Walking a nanobody across a GNAT family acetyltransferase

A phenylalanine lodged in a helix, directly beside an aspartate, was the landmark of this site on a GNAT family acetyltransferase from Eubacteriales. The binder was a nanobody, numbered here sequentially along its chain. Every verdict on binding came from a prediction, and the structures were likewise computed, not measured.

Target sequence, possibly one domain of the protein: MNNRKSFYDVSSFYNKKAILKCSFKGMRYQVQGVSKEDDEKVLQADVWPEPFCYEKTPLDFHTVKEFEYSEDGLDKVYGWICEQYEARKDEWDFALKNPLDKAKQMGLM

Starting nanobody: EVQLVESGGGLVQAGGSLRLSCVASGITISGKRMAWYRQPPGNERDWVATIYKENALYADSVKGRFTVSRDNAKNTLYLQMNSLEPEDTATYYCWDGRRDIWGQGTLVTVSS

Predicted structure:
Amino acid sequence: MNNRKSFYDVSSFYNKKAILKCSFKGMRYQVQGVSKEDDEKVLQADVWPEPFCYEKTPLDFHTVKEFEYSEDGLDKVYGWICEQYEARKDEWDFALKNPLDKAKQMGLM
Amino acid sequence: EVQLVESGGGLVQAGGSLRLSCVASGITISGKRMAWYRQPPGNERDWVATIYKENALYADSVKGRFTVSRDNAKNTLYLQMNSLEPEDTATYYCWDGRRDIWGQGTLVTVSS
Repeated sequence: MNNRKSFYDVSSFYNKKAILKCSFKGMRYQVQGVSKEDDEKVLQADVWPEPFCYEKTPLDFHTVKEFEYSEDGLDKVYGWICEQYEARKDEWDFALKNPLDKAKQMGLM
Repeated sequence: EVQLVESGGGLVQAGGSLRLSCVASGITISGKRMAWYRQPPGNERDWVATIYKENALYADSVKGRFTVSRDNAKNTLYLQMNSLEPEDTATYYCWDGRRDIWGQGTLVTVSS
């Protein structure tokens, strides 16, 4: 799995409205700050299988979780993404090795 | 509150069949990506099958023996397991892919 430092920090990255986009061995992931009602902010983490980018992958193939908008919340984002990789390793490996089957399952071929 | 509750596990002889059920509450599963995973005793969790709309994918180890399906009226996901082998012994988990929600699991033991 990629290291914690590659997720940067809230003060210098996410406060500037930057979006983390990365992949690891068939798993793609994205982390961004999201403003909610009543001026509440969260860190939203998304994971989805290859082969398509965020926007082309159907929403039903994204696994999404929200975390506190803080450095502690970002540490939990990292932990959760690591857990997603380890718990679903077979799915990520399948997507990496079988992109056409995955595309057909998504209804994109 | 979203909950997934598995049932139908038990002891079965090799060559036998079982049908697992996963009843969902707090969400509607119709058309959504749902999956079955299993965790053999003392081992890591393995993917078994995924269904999205009418399309299903299976792990190589279960192809031709297991079938994933759903009953939208009962908001229930099924796993039909045929020609069971001792290697299929595991706790089976239902999973909601969108929200990363897992059921508590149902134990399947296949004896020879």

That phenylalanine was the target's Phe61, next to Asp60. The site also took in strand residues Thr63 and Val64, a helical stretch from Trp80 to Phe94, and another from Asp101 to Met106. Each variant was made from, and compared with, the best design so far, called the template. All edits were to the binder.

1. D100N, in CDR3, came out behind in the prediction. The binder's Asp100 had rested against the target's Thr63 and hydrogen-bonded to Trp80 and Gln84, whereas the asparagine variant could not be placed reliably. The two side chains have nearly the same shape, so the carboxylate, a stronger hydrogen-bond acceptor, probably mattered. Asp100 stayed.

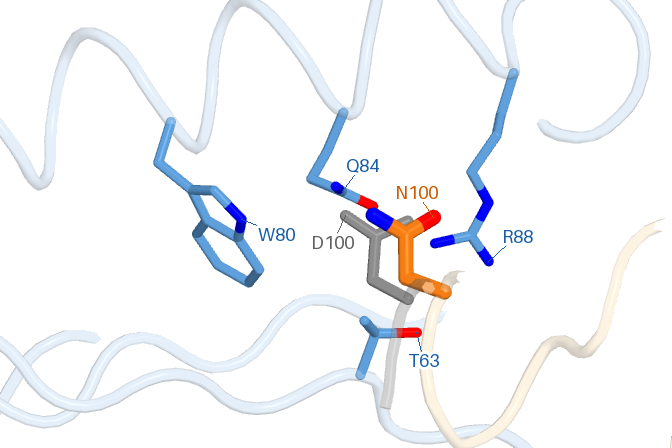
D100N beside the target's Thr63, Trp80 and Gln84, with the old side chain gray, the new one orange and target residues blue. In every panel, a dashed line is a polar contact in that particular model; only those that persist from model to model count as bonds in the text.

2. N55T, in CDR2, was predicted to be helpful and entered the template. Asparagine had only leaned on the target's Gln105, while threonine kept that contact and added a backbone hydrogen bond. The binder's Thr50 also gained a bond to the target's Glu91, and the binder's Leu57 reached Asp101 and Lys102, although its Trp47 lost a backbone bond to Asp90. CDR2 seemed to have settled more snugly against the target.

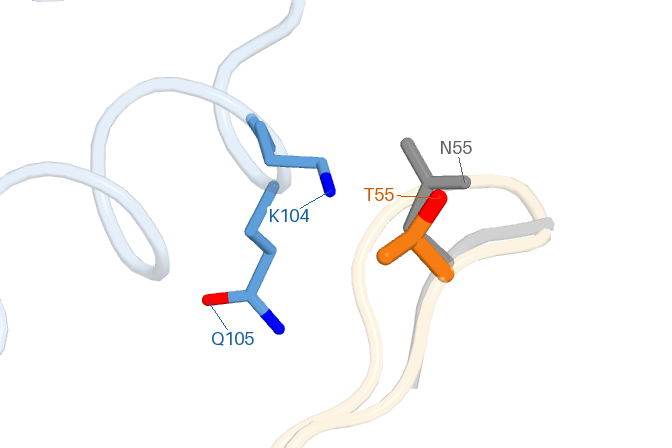
N55T with the target's Lys104 and Gln105.

3. R98T, in CDR3, was predicted to be harmful. The binder's Arg98 had hydrogen-bonded to the backbone of the target's Leu59 and His62, and had lain against Val64, pairing with it backbone to backbone. With threonine, no dependable arrangement emerged. Its short side chain presumably could not reach the backbone groups that arginine had held, and the edit was dropped.

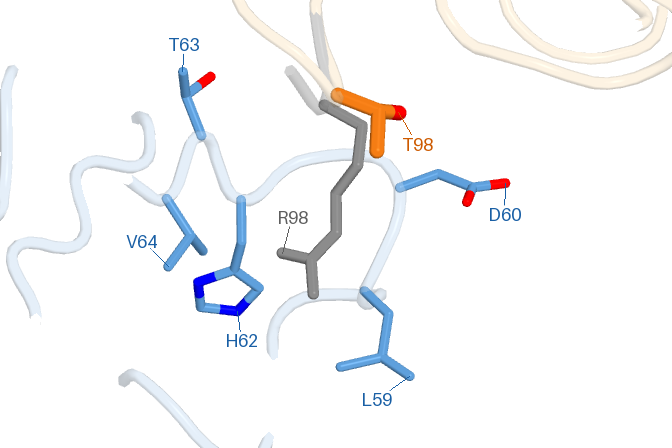
R98T with the target's Leu59, His62 and Val64.

4. The CDR2 pair Y52P and L57D came out behind in the prediction and was discarded. The binder's Tyr52 had covered the target's Asp60, Phe61, Gln105 and Met106, but proline merely grazed Asp60. The binder's Leu57 had nestled among the target's Phe94, Asp101, Lys102 and Gln105, while aspartate offered only a hydrogen bond to Gln105. Both edits gave up packing, so neither could be blamed alone.

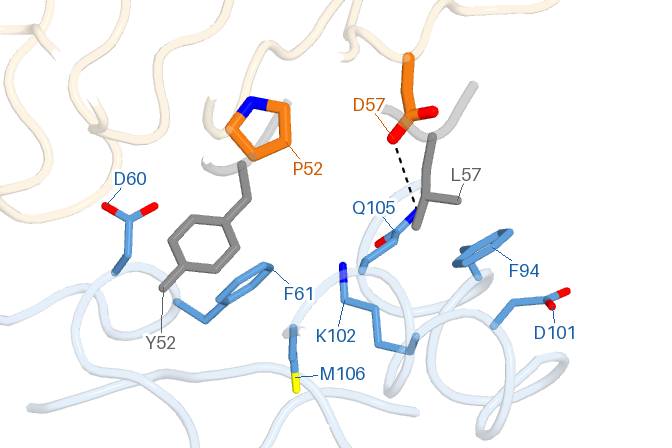
Y52P and L57D among the target's Asp60, Phe61, Phe94, Gln105 and Met106.

5. With R98N, the prediction fell far behind the template. The model found no convincing way to seat this variant, where the binder's Arg98 had bonded to the backbone of the target's Leu59, His62 and Val64. Asparagine can donate hydrogen bonds too, which suggested that arginine's length or charge was needed as well. Arg98 remained.

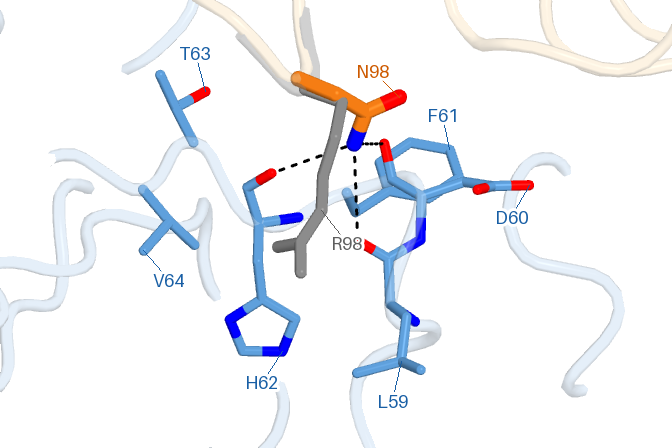
R98N alongside the target's Leu59, His62 and Val64.

6. R33M, in CDR1, came out ahead in the prediction and was carried forward. In the template, the binder's Arg33 had packed against the target's Asp60 and Phe61 and hydrogen-bonded to their backbone and to Thr63, but it had also sat near the target's positively charged Arg88. Methionine kept only the packing. Relief from charge repulsion plausibly outweighed the lost bonds.

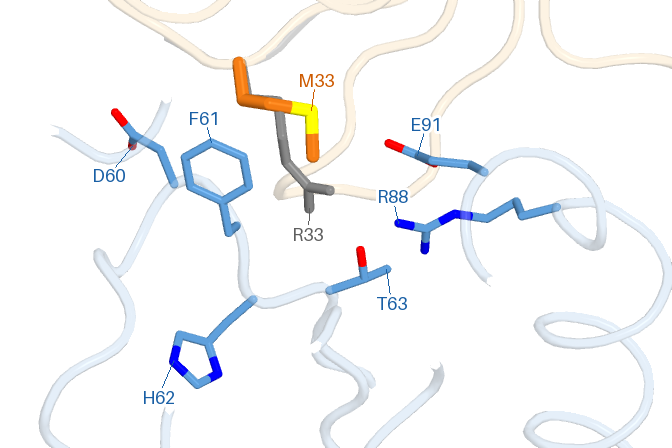
R33M with the target's Asp60, Phe61, Thr63 and Arg88.

7. G97Y, in CDR3, was predicted to be very harmful. The binder's Gly97 had made a backbone hydrogen bond to the target's Thr63, and the tyrosine variant had no trustworthy placement. Glycine allows a close approach and unusual backbone angles, and a bulky ring may have denied the loop either. Glycine was retained.

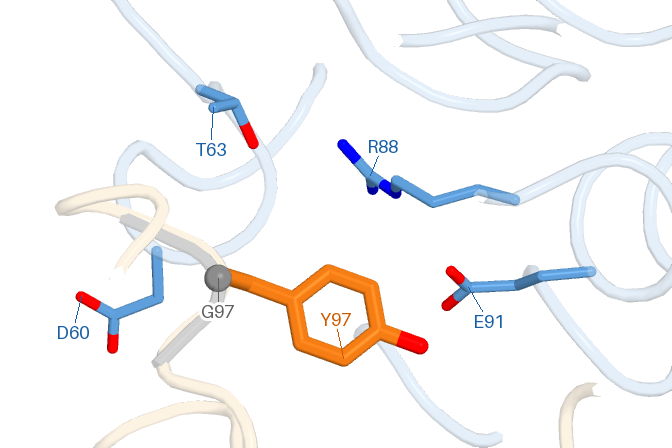
G97Y laid onto the earlier design's pose, near the target's Asp60, Thr63, Arg88 and Glu91.

8. Together, M33N and T55S were predicted to be harmless, coming out about level, and the template did not change. Like methionine, the binder's Asn33 lay against the target's Asp60 and Phe61, and it added a bond to the Asp60 backbone. The binder's Ser55 reproduced threonine's packing and backbone bond at the target's Gln105. The preserved contacts fitted the tie, although small opposing effects could have cancelled.

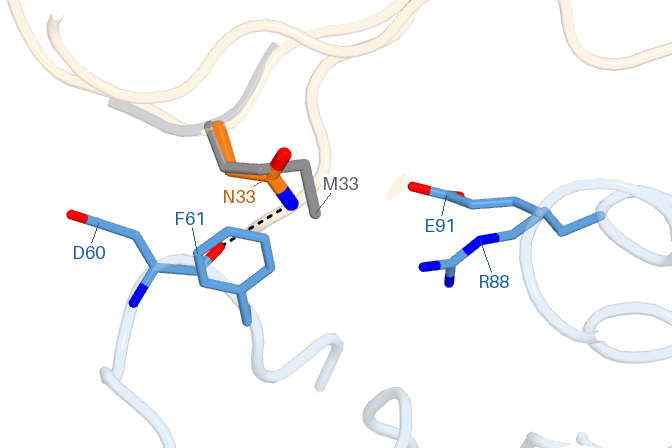
M33N with the target's Asp60, Phe61, Arg88 and Glu91.

9. The prediction put Y52I behind, so tyrosine stayed in CDR2. Isoleucine still touched the target's Asp60, Phe61 and Gln105, but no longer Met106. The binder's Thr50 and Thr55 also lost their backbone bonds to Gln105, and Thr50 its bond to the target's Glu91. Hydrophobic character alone seemed insufficient, and the ring's reach may have helped to position the whole loop.

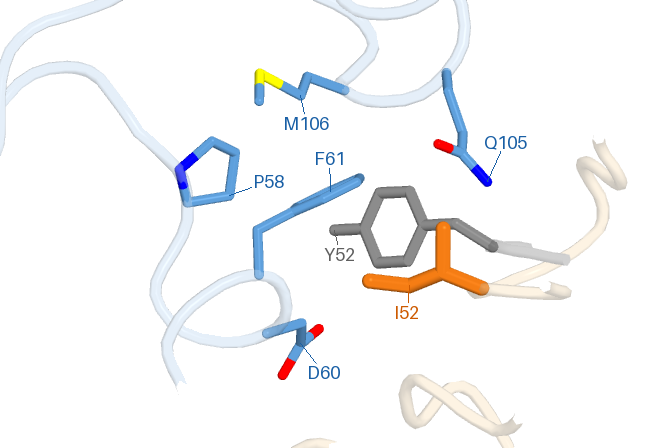
Y52I with the target's Asp60, Phe61, Gln105 and Met106.

10. M33K with Y52H came out far behind in the prediction and was set aside. The binder's Lys33 traded methionine's packing on the target's Asp60 and Phe61 for a salt bridge to Glu91, bringing positive charge back near Arg88. The binder's His52 touched Phe61 and bonded to Asp60 but lost tyrosine's contacts with Gln105 and Met106. Elsewhere, the binder's Lys53 gained a salt bridge to Asp60, while its Tyr37 let go of Arg88 and Glu91. New ion pairs apparently did not repay these costs, which could not be divided between the edits.

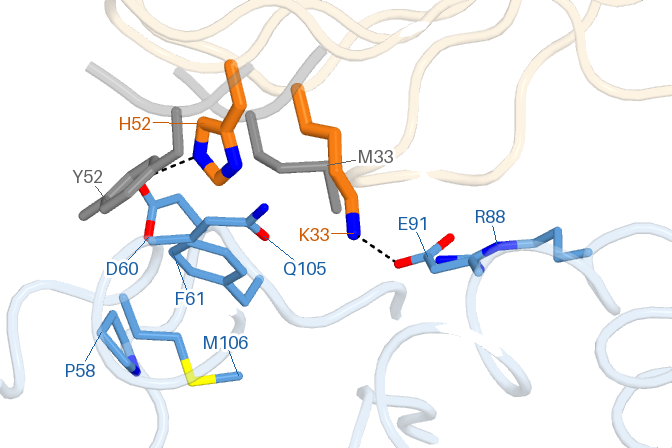
Y52H and M33K among the target's Asp60, Phe61, Arg88, Glu91, Gln105 and Met106.

11. Combining L57K in CDR2 with W95Y in CDR3 was predicted to do great harm. The binder's Leu57 had packed on the target's Phe94, Asp101, Lys102 and Gln105, and its Trp95 on Arg88, but the variant's position was left uncertain. Lysine might have been repelled by the target's Lys102, or the smaller ring might have covered Arg88 less well. Neither edit was tested alone, and neither was kept.

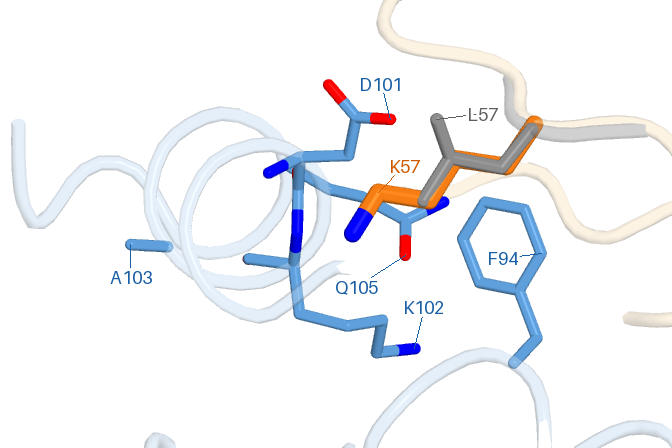
L57K laid onto the earlier design's pose, near the target's Phe94, Asp101, Lys102 and Gln105.

12. M33Y and T55I jointly came out ahead in the prediction, and both entered the template. The binder's Tyr33 kept methionine's packing on the target's Asp60 and Phe61, extended it to Glu91, and hydrogen-bonded to Glu91 and Lys102. An uncharged ring with a hydroxyl tip looked well suited to these mixed charges. The binder's Ile55 preserved threonine's contacts with the target's Gln105, while its Thr50 exchanged a bond to Glu91 and a backbone bond to Gln105 for a different bond to Gln105. The credit belonged to the pair.

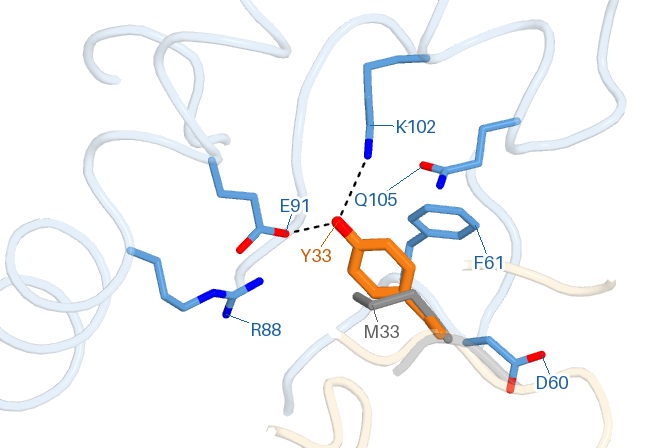
M33Y with the target's Asp60, Phe61, Glu91 and Lys102.

13. R98F was predicted to be severely harmful and was not adopted. In this template, the binder's Arg98 had rested on the target's Leu59 and bonded to the backbone of Leu59 and His62. The phenylalanine variant yielded no credible complex. Its ring supplied bulk without charge or hydrogen-bond donors, so size alone seemed no substitute for arginine.

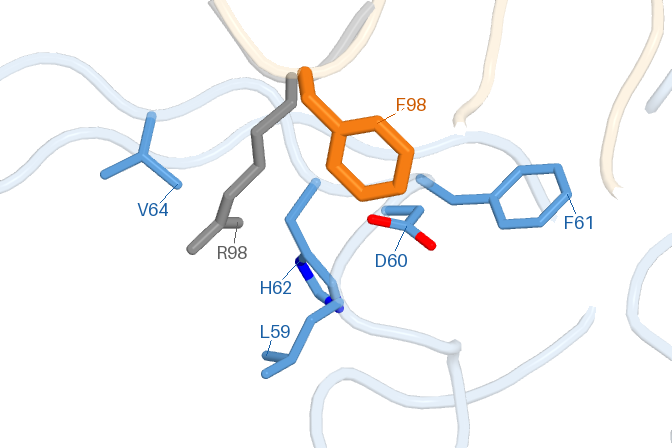
R98F laid onto the earlier design's pose, near the target's Leu59, His62 and Val64.

14. T50V in CDR2 and D100T in CDR3 together landed far behind in the prediction, leaving the template unchanged. The binder's Thr50 had bonded to the target's Gln105, and its Asp100 had touched Thr63 and bonded to Gln84. The variant could not be positioned with confidence. Losing the carboxylate echoed D100N, but valine also removed a hydroxyl, so either edit or both could have been responsible.

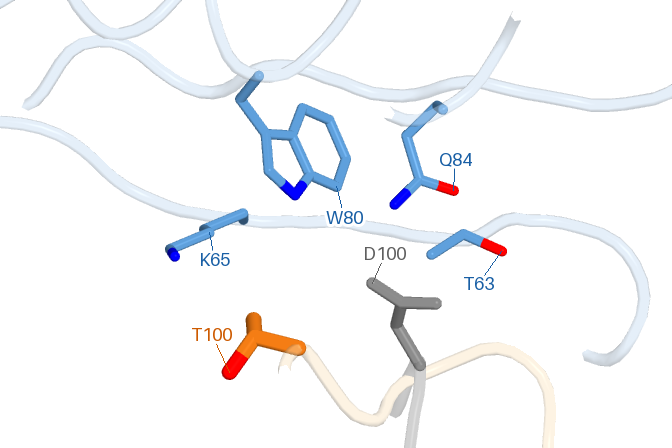
D100T laid onto the earlier design's pose, near the target's Thr63, Trp80 and Gln84.

15. R98P also came out far behind in the prediction and was dropped. Proline touched only the target's Asp60, giving up arginine's packing on Leu59 and its bonds to the backbone of Leu59 and His62. Like the other replacements here, it lacked a long, positively charged donor, and its rigid ring may also have distorted CDR3.

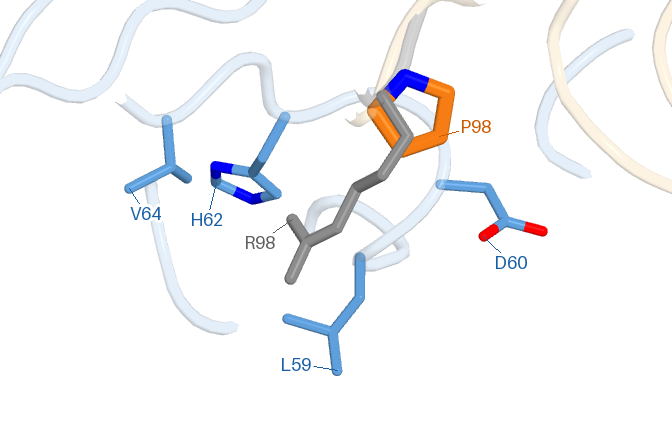
R98P with the target's Leu59, Asp60 and His62.

16. Y33N was predicted to be harmful, so tyrosine stayed. The binder's Asn33 still lay against the target's Asp60 and Phe61 but lost all contact with Glu91 and Lys102. The binder's Arg98 regained its backbone pairing with the target's Val64, and its Thr50 switched to a backbone bond with Gln105, without making up the difference. This single edit showed that the prediction preferred tyrosine to asparagine, probably for its longer reach.

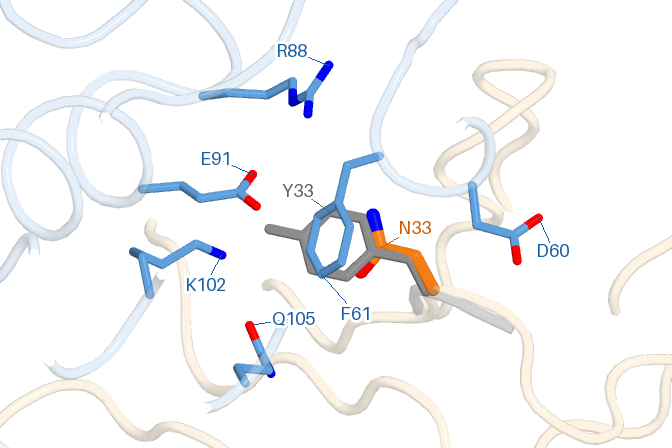
Y33N with the target's Asp60, Phe61, Glu91 and Lys102.

The best design overall was variant 12, which differed from the start by R33Y and N55I. It came out far ahead of the starting nanobody in the prediction, with a confidently modelled interface.

Final nanobody: EVQLVESGGGLVQAGGSLRLSCVASGITISGKYMAWYRQPPGNERDWVATIYKEIALYADSVKGRFTVSRDNAKNTLYLQMNSLEPEDTATYYCWDGRRDIWGQGTLVTVSS

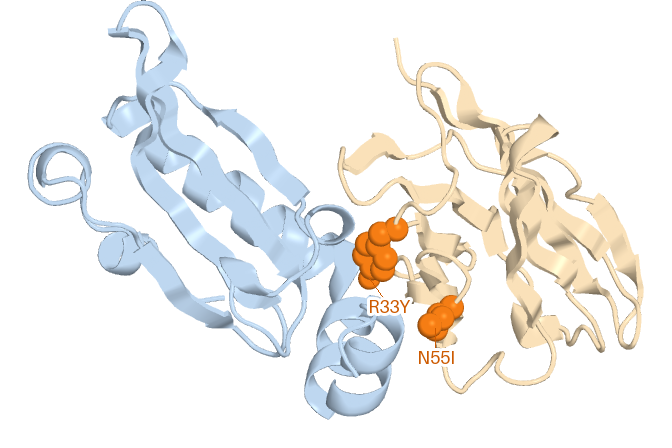
The whole final complex, with the target pale blue, the binder pale orange and the side chains that differ from the start as orange spheres.

Against this target, the predictions favored covering its Asp60 and Phe61 with two binder tyrosines, Tyr33 reaching on to Glu91 and Lys102, and Tyr52 to Gln105 and Met106. Binder position 55 seemed more permissive, since threonine, serine and isoleucine all made the backbone bond to the target's Gln105. In CDR3, the predictions favored a long, positive Arg98 for the target backbone at Leu59 and His62, a small Gly97 against Thr63, and an acidic Asp100 facing Gln84. The binder's Thr50, Leu57 and Trp95 looked worth keeping, though they were only edited in pairs, and its framework residues Tyr37 and Trp47 contributed contacts that were never tested directly. The predictions argued against positive charge at binder position 33, near the target's Arg88, and against smaller side chains at 52, bulk at 97, and replacing Arg98 or Asp100.